# Reading a Binder Interface on a DUF6886 Family Protein, Mutation by Mutation

The target is a DUF6886 family protein from Paenibacillus, and the binder is an 86-residue minibinder.

Target sequence: MKLYHFSDNPDIQRFEPRMIYEETEAKVWAIDEFHAPHYFFPRECPRVCVWPEEYTTEADLNLFFCMSTTQRIIAIESAWYDQVSNGHIYRYSFNPDDFVLHEPNAGYYISSVSVVPSNVERIDDLIGSITDLGIEFRVTPSLKPLKDLVLKSSLNYSMIRLRNAVM

Starting binder sequence: MSRRRQSREEFQELFDEMLDAIDNNSKDLEELSILFPRSFEDAADLIQEFHEAVEDNDDVEEIIFQNEEGGVYITVAPPSPFDDDQ

Predicted structure:
Amino acid sequence: MKLYHFSDNPDIQRFEPRMIYEETEAKVWAIDEFHAPHYFFPRECPRVCVWPEEYTTEADLNLFFCMSTTQRIIAIESAWYDQVSNGHIYRYSFNPDDFVLHEPNAGYYISSVSVVPSNVERIDDLIGSITDLGIEFRVTPSLKPLKDLVLKSSLNYSMIRLRNAVM
Amino acid sequence: MSRRRQSREEFQELFDEMLDAIDNNSKDLEELSILFPRSFEDAADLIQEFHEAVEDNDDVEEIIFQNEEGGVYITVAPPSPFDDDQ
Repeated sequence: MKLYHFSDNPDIQRFEPRMIYEETEAKVWAIDEFHAPHYFFPRECPRVCVWPEEYTTEADLNLFFCMSTTQRIIAIESAWYDQVSNGHIYRYSFNPDDFVLHEPNAGYYISSVSVVPSNVERIDDLIGSITDLGIEFRVTPSLKPLKDLVLKSSLNYSMIRLRNAVM
Repeated sequence: MSRRRQSREEFQELFDEMLDAIDNNSKDLEELSILFPRSFEDAADLIQEFHEAVEDNDDVEEIIFQNEEGGVYITVAPPSPFDDDQ
């Protein structure tokens, strides 16, 4: 199993537990390998990630994937294409023994103690890194039509930073 | 499936709590998950209402939608789970 943390900062020597909210448990956060490509983006870039699952209907599979040879689509808005195309991110690797599963549907893992990453890698070709995994990358003027259709579907999805979309 | 099926009244109470947590950016967002039972006639409308509430919230990082045997499981990620300011 591989666990990652994505950051704009290349110089993190140790990850300290942090509270998102006052009076909650401080945690170091990591993401699993399946969900990691959803974070090959500038932090604020809105994206919709969609894939079929066992209970996905044939109608929805056909509606979303009939012209696709992939099992996952990640879509962004046209306004973000230049930032994604020219962007980079740092991917930190962790030893999974330091973490416990926190949210299985998002692939979130947590540690209650400080963690030293085992590796850091700069990823300069974000789009190529997505497509090399066999994921379809889409660019569209607005995520809203896709979002609205996905919401009514039997597909699995992750919708990230949609507050920044032109909705 | 790790959750037992709910009565409509139990679901409604959790749904209202979830909407409140989203509206107020409550610490409860760190662990919010809700199953929308496929058996509910109005499940699609409820899911749409949920997403409209999230659309107005600037602090929600991610919405995860997972199909399960009993229905649709929705998880809302809190702001900045991957904030790396040291």

The site on the target mixes three surfaces. One is a nonpolar and aromatic patch around Y21, W29, I31, Y39 and Y108. Another is an exposed strand, M159 to R161, continuing from Y157. Around them lie charged residues, mostly basic: R18, R43, K147, R161 and R163. The starting binder runs its second strand (E61 to N67) along the target strand and sets F82, in its C-terminal loop, into the aromatic patch.

All structures and binding outcomes here come from computation, not from experiment. Each variant is compared with the template, the best design so far.

## S26D, E61R and F65M

What happens if loop residue S26 becomes aspartate, while E61 and F65 on strand 2 become arginine and methionine?

Prediction: the variant is expected to reduce affinity, so the template stays. E61 pairs with the target's R161 through its backbone and forms a salt bridge with it; R61 keeps no steady contact. A likely reason is repulsion between two positive charges. M65 still pairs with Y157 and touches its side chain, and residue 26 meets nothing on the target before or after.

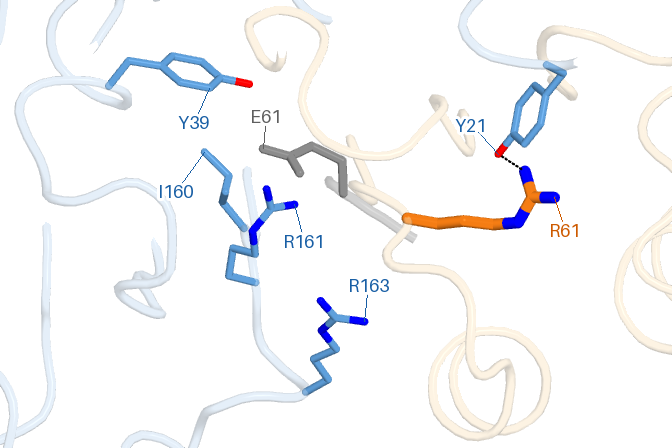
E61R beside target residues Y21, Y39, I160, R161 and R163, with the old side chain in gray, the new one in orange and the target in blue. Here and below, any dashes link polar atoms that lie close in one sampled model; only those that persist from model to model count as bonds in the text.

## E31L, D56N and Q86N

What if loop residue E31 becomes leucine, with asparagine placed at D56 on helix 2 and at Q86, the last residue?

Prediction: this variant outperforms the template in silico and becomes the new template. E31 has no steady partner, whereas L31 lies against the target's Y21, W29 and Y108. A nonpolar side chain plausibly suits that aromatic patch better than a charged one. N86 also gains a backbone hydrogen bond to R18, so the credit may be shared. N56 makes no target contact.

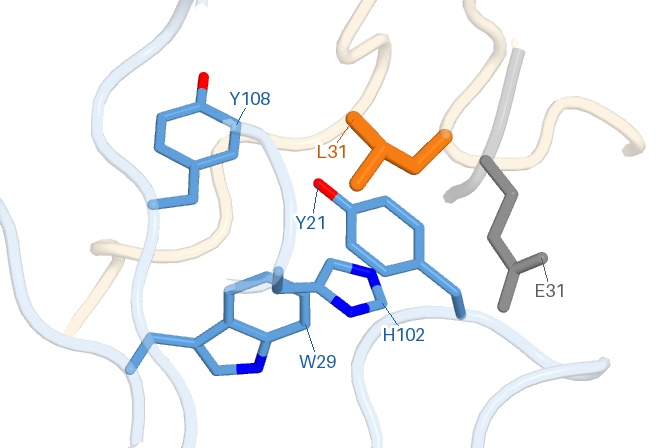
E31L near target residues Y21, W29, H102 and Y108.

## A44Y and D58E

Can helix 2 carry a tyrosine at A44 while the nearby loop residue D58 is lengthened to glutamate?

Prediction: the calculation strongly disfavors this pair, and the template is kept. In the template, A44 has no steady target contact and D58 only grazes the target's R163. The variant's predicted pose is too uncertain to read contacts from, so the cause stays open. D58E preserves the negative charge, which makes a simple charge argument unhelpful.

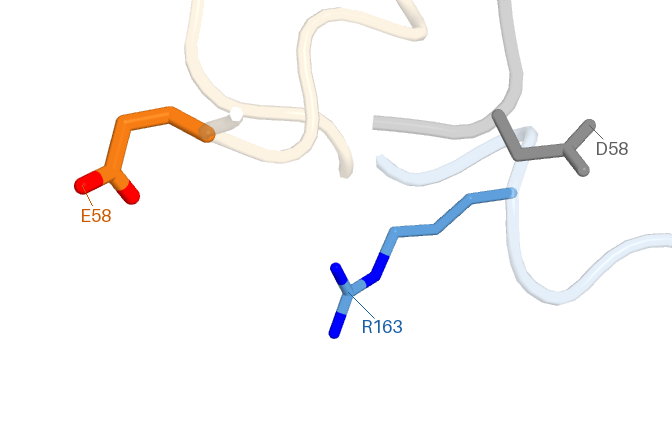
D58E near target residue R163, with the variant laid onto the earlier design's pose.

## E61K, E62D and P81L

What if strand 2 takes lysine at E61 and aspartate at E62, and loop residue P81 becomes leucine?

Prediction: a loss in computed affinity, so the template is unchanged. E61 forms salt bridges with the target's R161 and R163, while K61 merely brushes R161 and Y21. D62 keeps its contact with I160 but loses E62's hydrogen bonds to Y39 and Y108. L81 holds on to W29 but not Y21 or Y108. Placing lysine beside two arginines is probably unfavorable, though the three mutations cannot be separated.

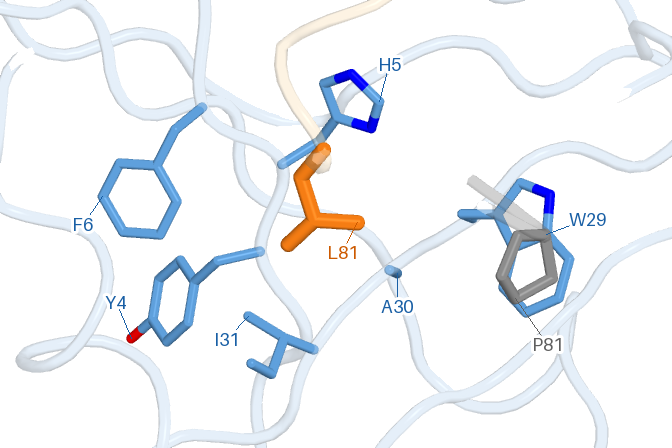
P81L near target residues Y4, H5, F6, W29, A30 and I31, with the old binder laid onto the new pose.

## L29K and D85Y

Does a lysine at loop residue L29, together with a tyrosine at D85 near the C-terminus, help?

Prediction: the variant underperforms in silico, and the template remains. Y85 reaches H5, I12, F15, E16 and R18 on the target, where D85 only skims R18. K29, like L29, just grazes Y21. Elsewhere, E30 swaps its hydrogen bond to the backbone of E23 for a salt bridge with the target's K27. These contacts do not explain the result: the tyrosine touches more, yet the variant scores worse.

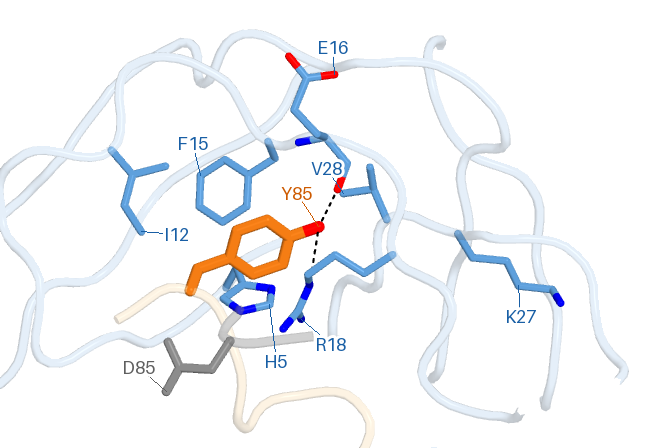
D85Y near target residues H5, I12, F15, E16, R18, K27 and V28, with the old binder laid onto the new pose.

## F65Q, E69R and Y73M

What if F65 on strand 2 becomes glutamine, E69 in the following loop arginine, and Y73 on strand 3 methionine?

Prediction: the calculation disfavors the variant, leaving the template in place. Q65 retains the backbone pairing with Y157 and adds hydrogen bonds to Y157 and to the backbones of S153 and L155, but gives up F65's packing against L155. M73 makes only slight contact with N105, which Y73 covers well. R69 still touches Y55. Losing two aromatic side chains may cost more than the new polar contacts return.

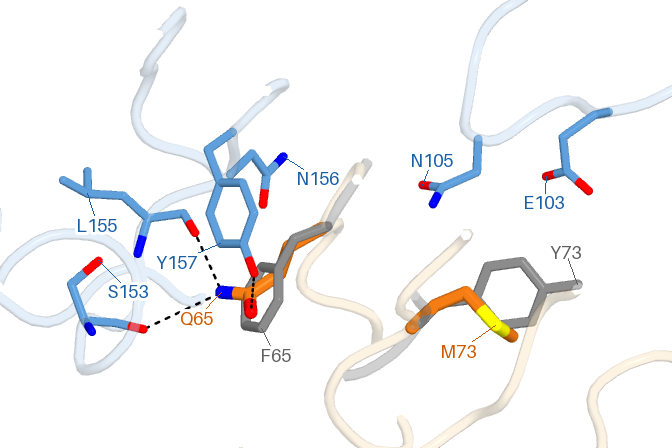
F65Q and Y73M near target residues E103, N105, S153, L155, N156 and Y157.

## E61G, F82D and D83Y

How does the interface respond to glycine at E61, with aspartate at F82 and tyrosine at D83 in the C-terminal loop?

Prediction: a large loss in computed affinity; the template stands. F82 sits among the target's W29, A30, I31, Y39 and Y108, E61 bridges to R161 and R163, and D83 pairs with R43. No dependable pose emerges for the variant, so its new contacts are unknown. One plausible problem is the charged D82 facing a mostly nonpolar pocket.

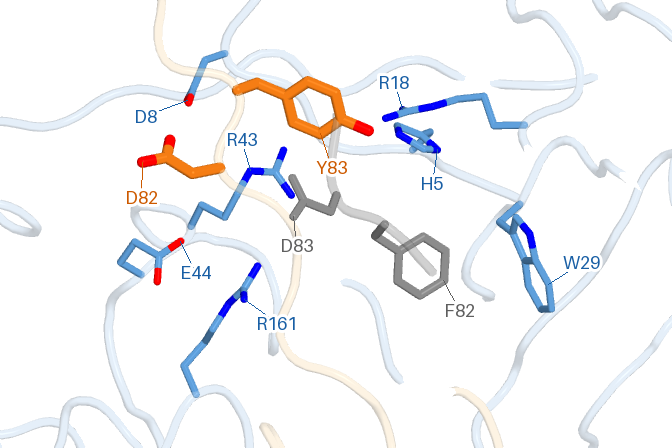
D83Y and F82D near target residues H5, D8, R18, W29, R43, E44 and R161, with the variant laid onto the earlier design's pose.

## N25Y and L29K

What do tyrosine at N25 and lysine at L29, both in the loop after helix 1, do to binding?

Prediction: affinity is expected to fall sharply, and the template holds. Residue 25 has no steady target contact in either version, and residue 29 only grazes Y21 in both. Nearby, E30 loses its hydrogen bond to the backbone of E23, and T75 loses one to N105. These small shifts do not clearly account for so large a drop.

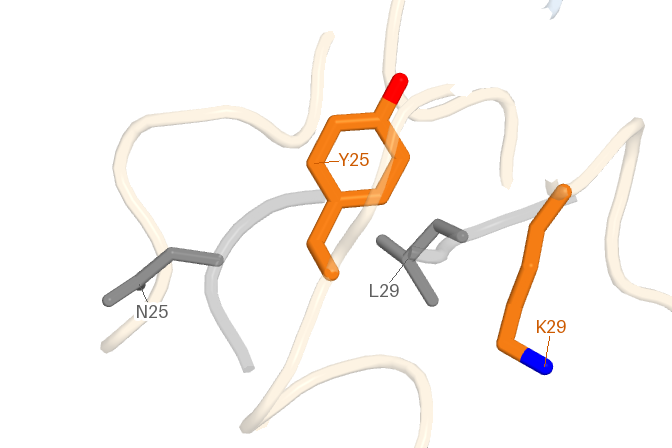
L29K and N25Y, with no target residue close enough to be drawn.

## I64V, Y73F and I74A

Can three strand residues be trimmed at once, with I64 to valine, Y73 to phenylalanine and I74 to alanine?

Prediction: the variant is strongly disfavored by the calculation, so the template is retained. There, I64 rests against the target's A106, Y73 covers N105, and I74 barely reaches N105. The variant yields no trustworthy pose, and contacts cannot say which mutation matters. All three remove atoms, so lost packing is a possible reason.

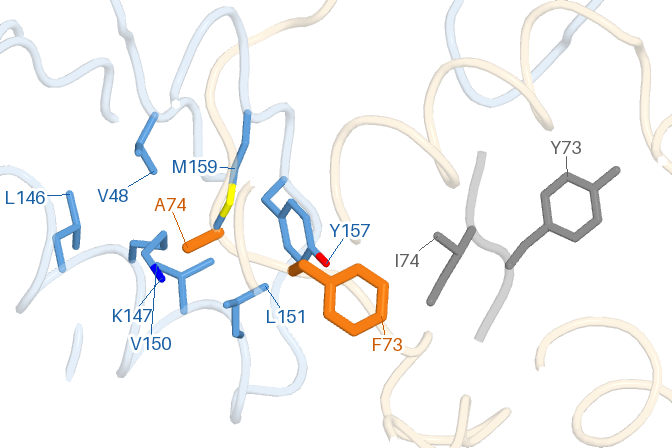
Y73F and I74A near target residues V48, L146, K147, V150, L151, Y157 and M159, with the variant laid onto the earlier design's pose.

## L29K and Q66K

What if lysine replaces both L29 in the loop and Q66 on strand 2?

Prediction: a predicted loss, with the template carried on as before. K66 keeps Q66's contacts with the target's N105 and N156, and K29 still just grazes Y21. E30 again trades its hydrogen bond to the backbone of E23 for a salt bridge with K27. Nothing at the mutated positions explains the poorer result.

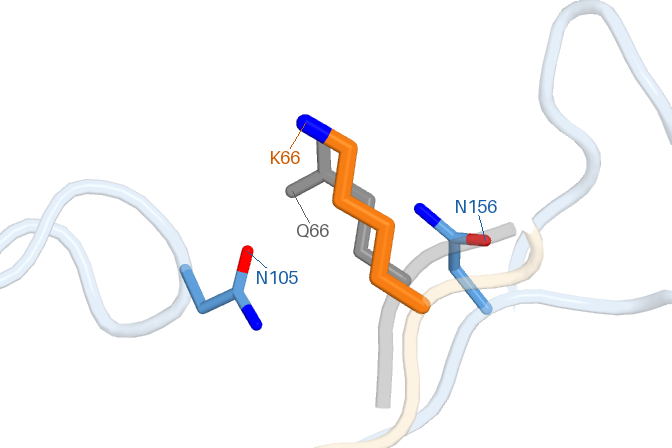
Q66K near target residues N105 and N156.

## E55Q, T75N and F82M

Will the template tolerate glutamine at E55 on helix 2, asparagine at T75 on strand 3 and methionine at F82?

Prediction: this variant falls far short of the template in silico and is set aside. E55 forms a salt bridge with the target's K147, T75 hydrogen-bonds to E103 and N105, and F82 fills the pocket around W29 and Y108. The variant's pose is too unsure to compare. Neutral Q55 cannot form that salt bridge, which may contribute, but the share of each mutation is unknown.

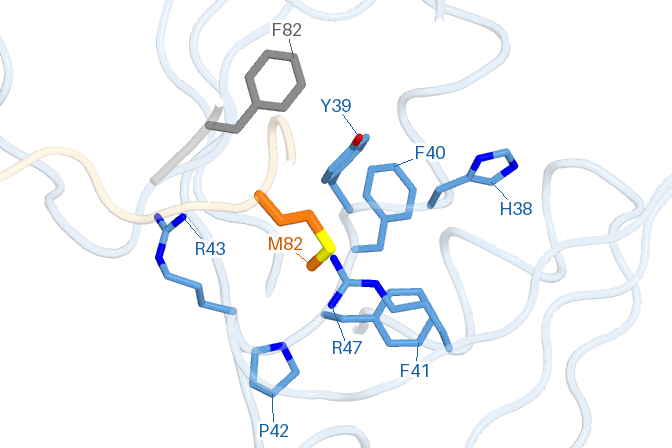
F82M near target residues H38, Y39, F40, F41, P42, R43 and R47, with the variant laid onto the earlier design's pose.

## L31F, P81K and F82E

What if the residues facing the aromatic patch change together, with L31 to phenylalanine, P81 to lysine and F82 to glutamate?

Prediction: a steep drop in computed affinity, and the template is untouched. The whole pose shifts. F31 keeps W29 and Y108 and gains H102 and E103, but loses Y21. K81 gives up Y21, W29 and Y108, ending near R43, and E82 leaves the pocket for a faint contact with R18. Charged side chains are probably a poor match for this largely nonpolar patch.

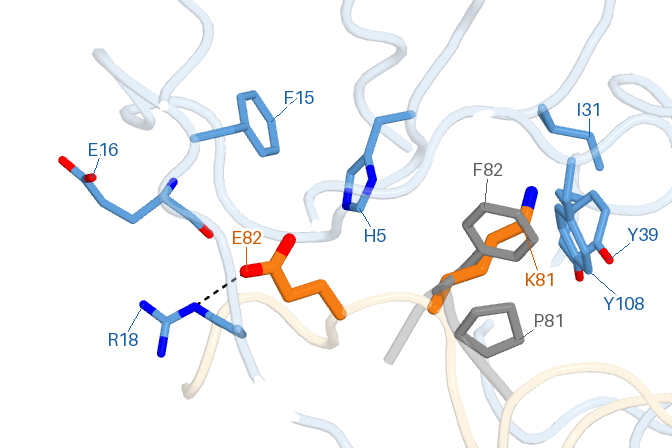
F82E and P81K near target residues H5, F15, E16, R18, I31, Y39 and Y108.

## N24E and D58E

What follows from glutamate at N24, at the end of helix 1, and at loop residue D58?

Prediction: affinity is expected to drop a long way, so the template persists. N24 makes no steady target contact, and D58 only brushes R163. The modelled pose is again unreliable, so the contacts offer no explanation. D58E has now appeared in two strongly disfavored variants, each time with a partner.

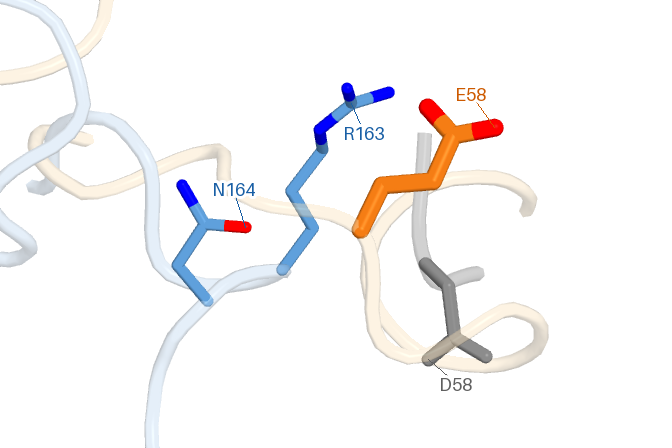
D58E near target residues R163 and N164, with the variant laid onto the earlier design's pose.

## S26G, A44Y and F65V

How does the template fare with glycine at S26, tyrosine at A44 and valine at F65?

Prediction: the variant is favored by the calculation and becomes the new template. Y44 rests against the target's K152, where A44 touched nothing. V65 keeps the backbone pairing and side-chain contact with Y157 but gives up L155. Q48 gains a hydrogen bond to the backbone of L151. The larger Y44 plausibly helps by adding contact, though no variant isolates it. G26, like S26, has no steady target contact.

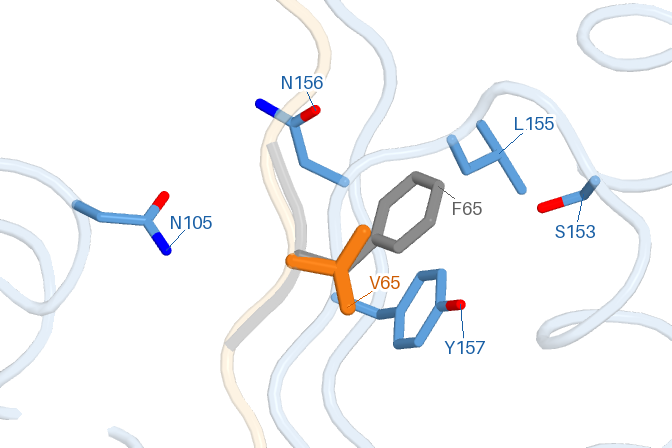
F65V near target residues N105, S153, L155, N156 and Y157.

## E61A and F82I

Can E61 shrink to alanine while F82 becomes isoleucine?

Prediction: a further gain in computed affinity, and this variant takes over as the template. A61 gives up the salt bridges with R161 and R163 but keeps the backbone pairing and packing with R161. I82 still fills the pocket of W29, A30, I31, Y39 and Y108, and its backbone now bonds to H5 and F6 instead of R43. Isoleucine is nonpolar, like the phenylalanine it replaces, which likely lets it stay in this pocket.

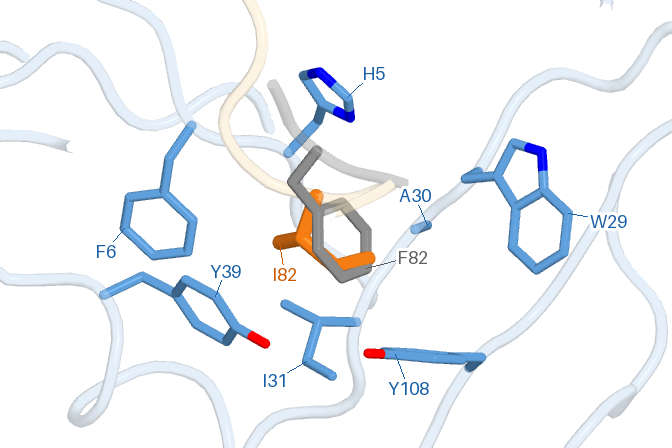
F82I near target residues H5, F6, W29, A30, I31, Y39 and Y108.

## L29K and A77V

What if L29 becomes lysine and A77, on strand 3, becomes valine?

Prediction: the pair is expected to reduce affinity, and the template is kept. V77 still touches the target's Y108, and K29 still barely meets Y21. L31 loses Y21 and picks up E103, while E30 exchanges a hydrogen bond to the backbone of E22 for one to H102. The contacts give no clear reason for the loss.

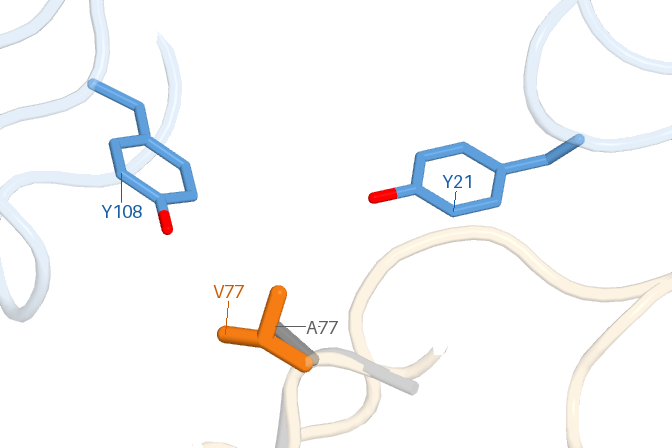
A77V near target residues Y21 and Y108.

## The best design

The best design overall is the E61A and F82I variant. It carries eight mutations relative to the start: S26G, E31L, A44Y, D56N, E61A, F65V, F82I and Q86N. Its computed ranking is far better than the starting design's, and its modelled interface is confident.

Best binder sequence: MSRRRQSREEFQELFDEMLDAIDNNGKDLELLSILFPRSFEDAYDLIQEFHEAVENNDDVAEIIVQNEEGGVYITVAPPSPIDDDN

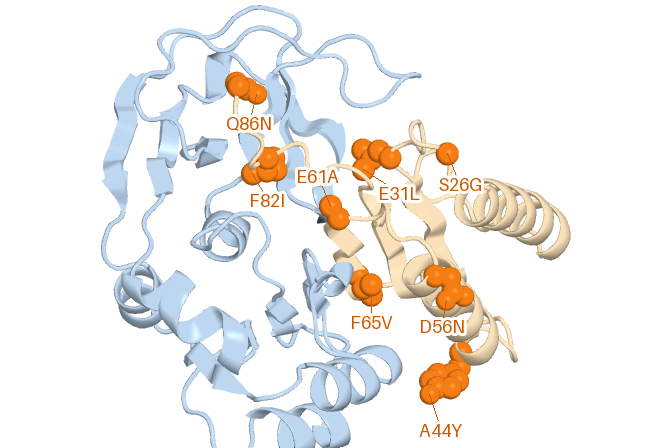
The whole complex, with the target in pale blue, the binder in pale orange and the side chains that differ from the start as orange spheres.

## What this target wants from a binder

The predictions favor a binder strand along the target's Y157 to R161, with backbone pairing from residues 61, 63 and 65. At 61, small, neutral alanine appears in a favored variant. Arginine, lysine and glycine all appear in disfavored ones, and the two basic residues would sit beside R161 and R163. At 65, valine is in a favored variant, methionine and glutamine in disfavored ones. At 62, glutamate's hydrogen bonds to Y39 and Y108 look worth keeping.

The patch around W29 and Y108 calls for nonpolar side chains: L31, P81 and I82 in the best design. Aspartate and glutamate at 82 both coincide with large losses, but so does methionine, so being nonpolar may not be enough.

Basic target residues offer partners for acids. E55 meets K147, and the acidic tail D83 to D85 meets R18, R43, R47 and R161. Tyrosine at 83 or 85 appears only in disfavored variants.

Some cautions rest on repetition rather than on contacts. L29K is in four disfavored variants and D58E in two, always with other mutations, so leaving both positions alone is the safer choice. Nor is touching more of the target enough, as D85Y shows. Most mutations were tested in groups, so these are preferences to test one at a time, not settled rules.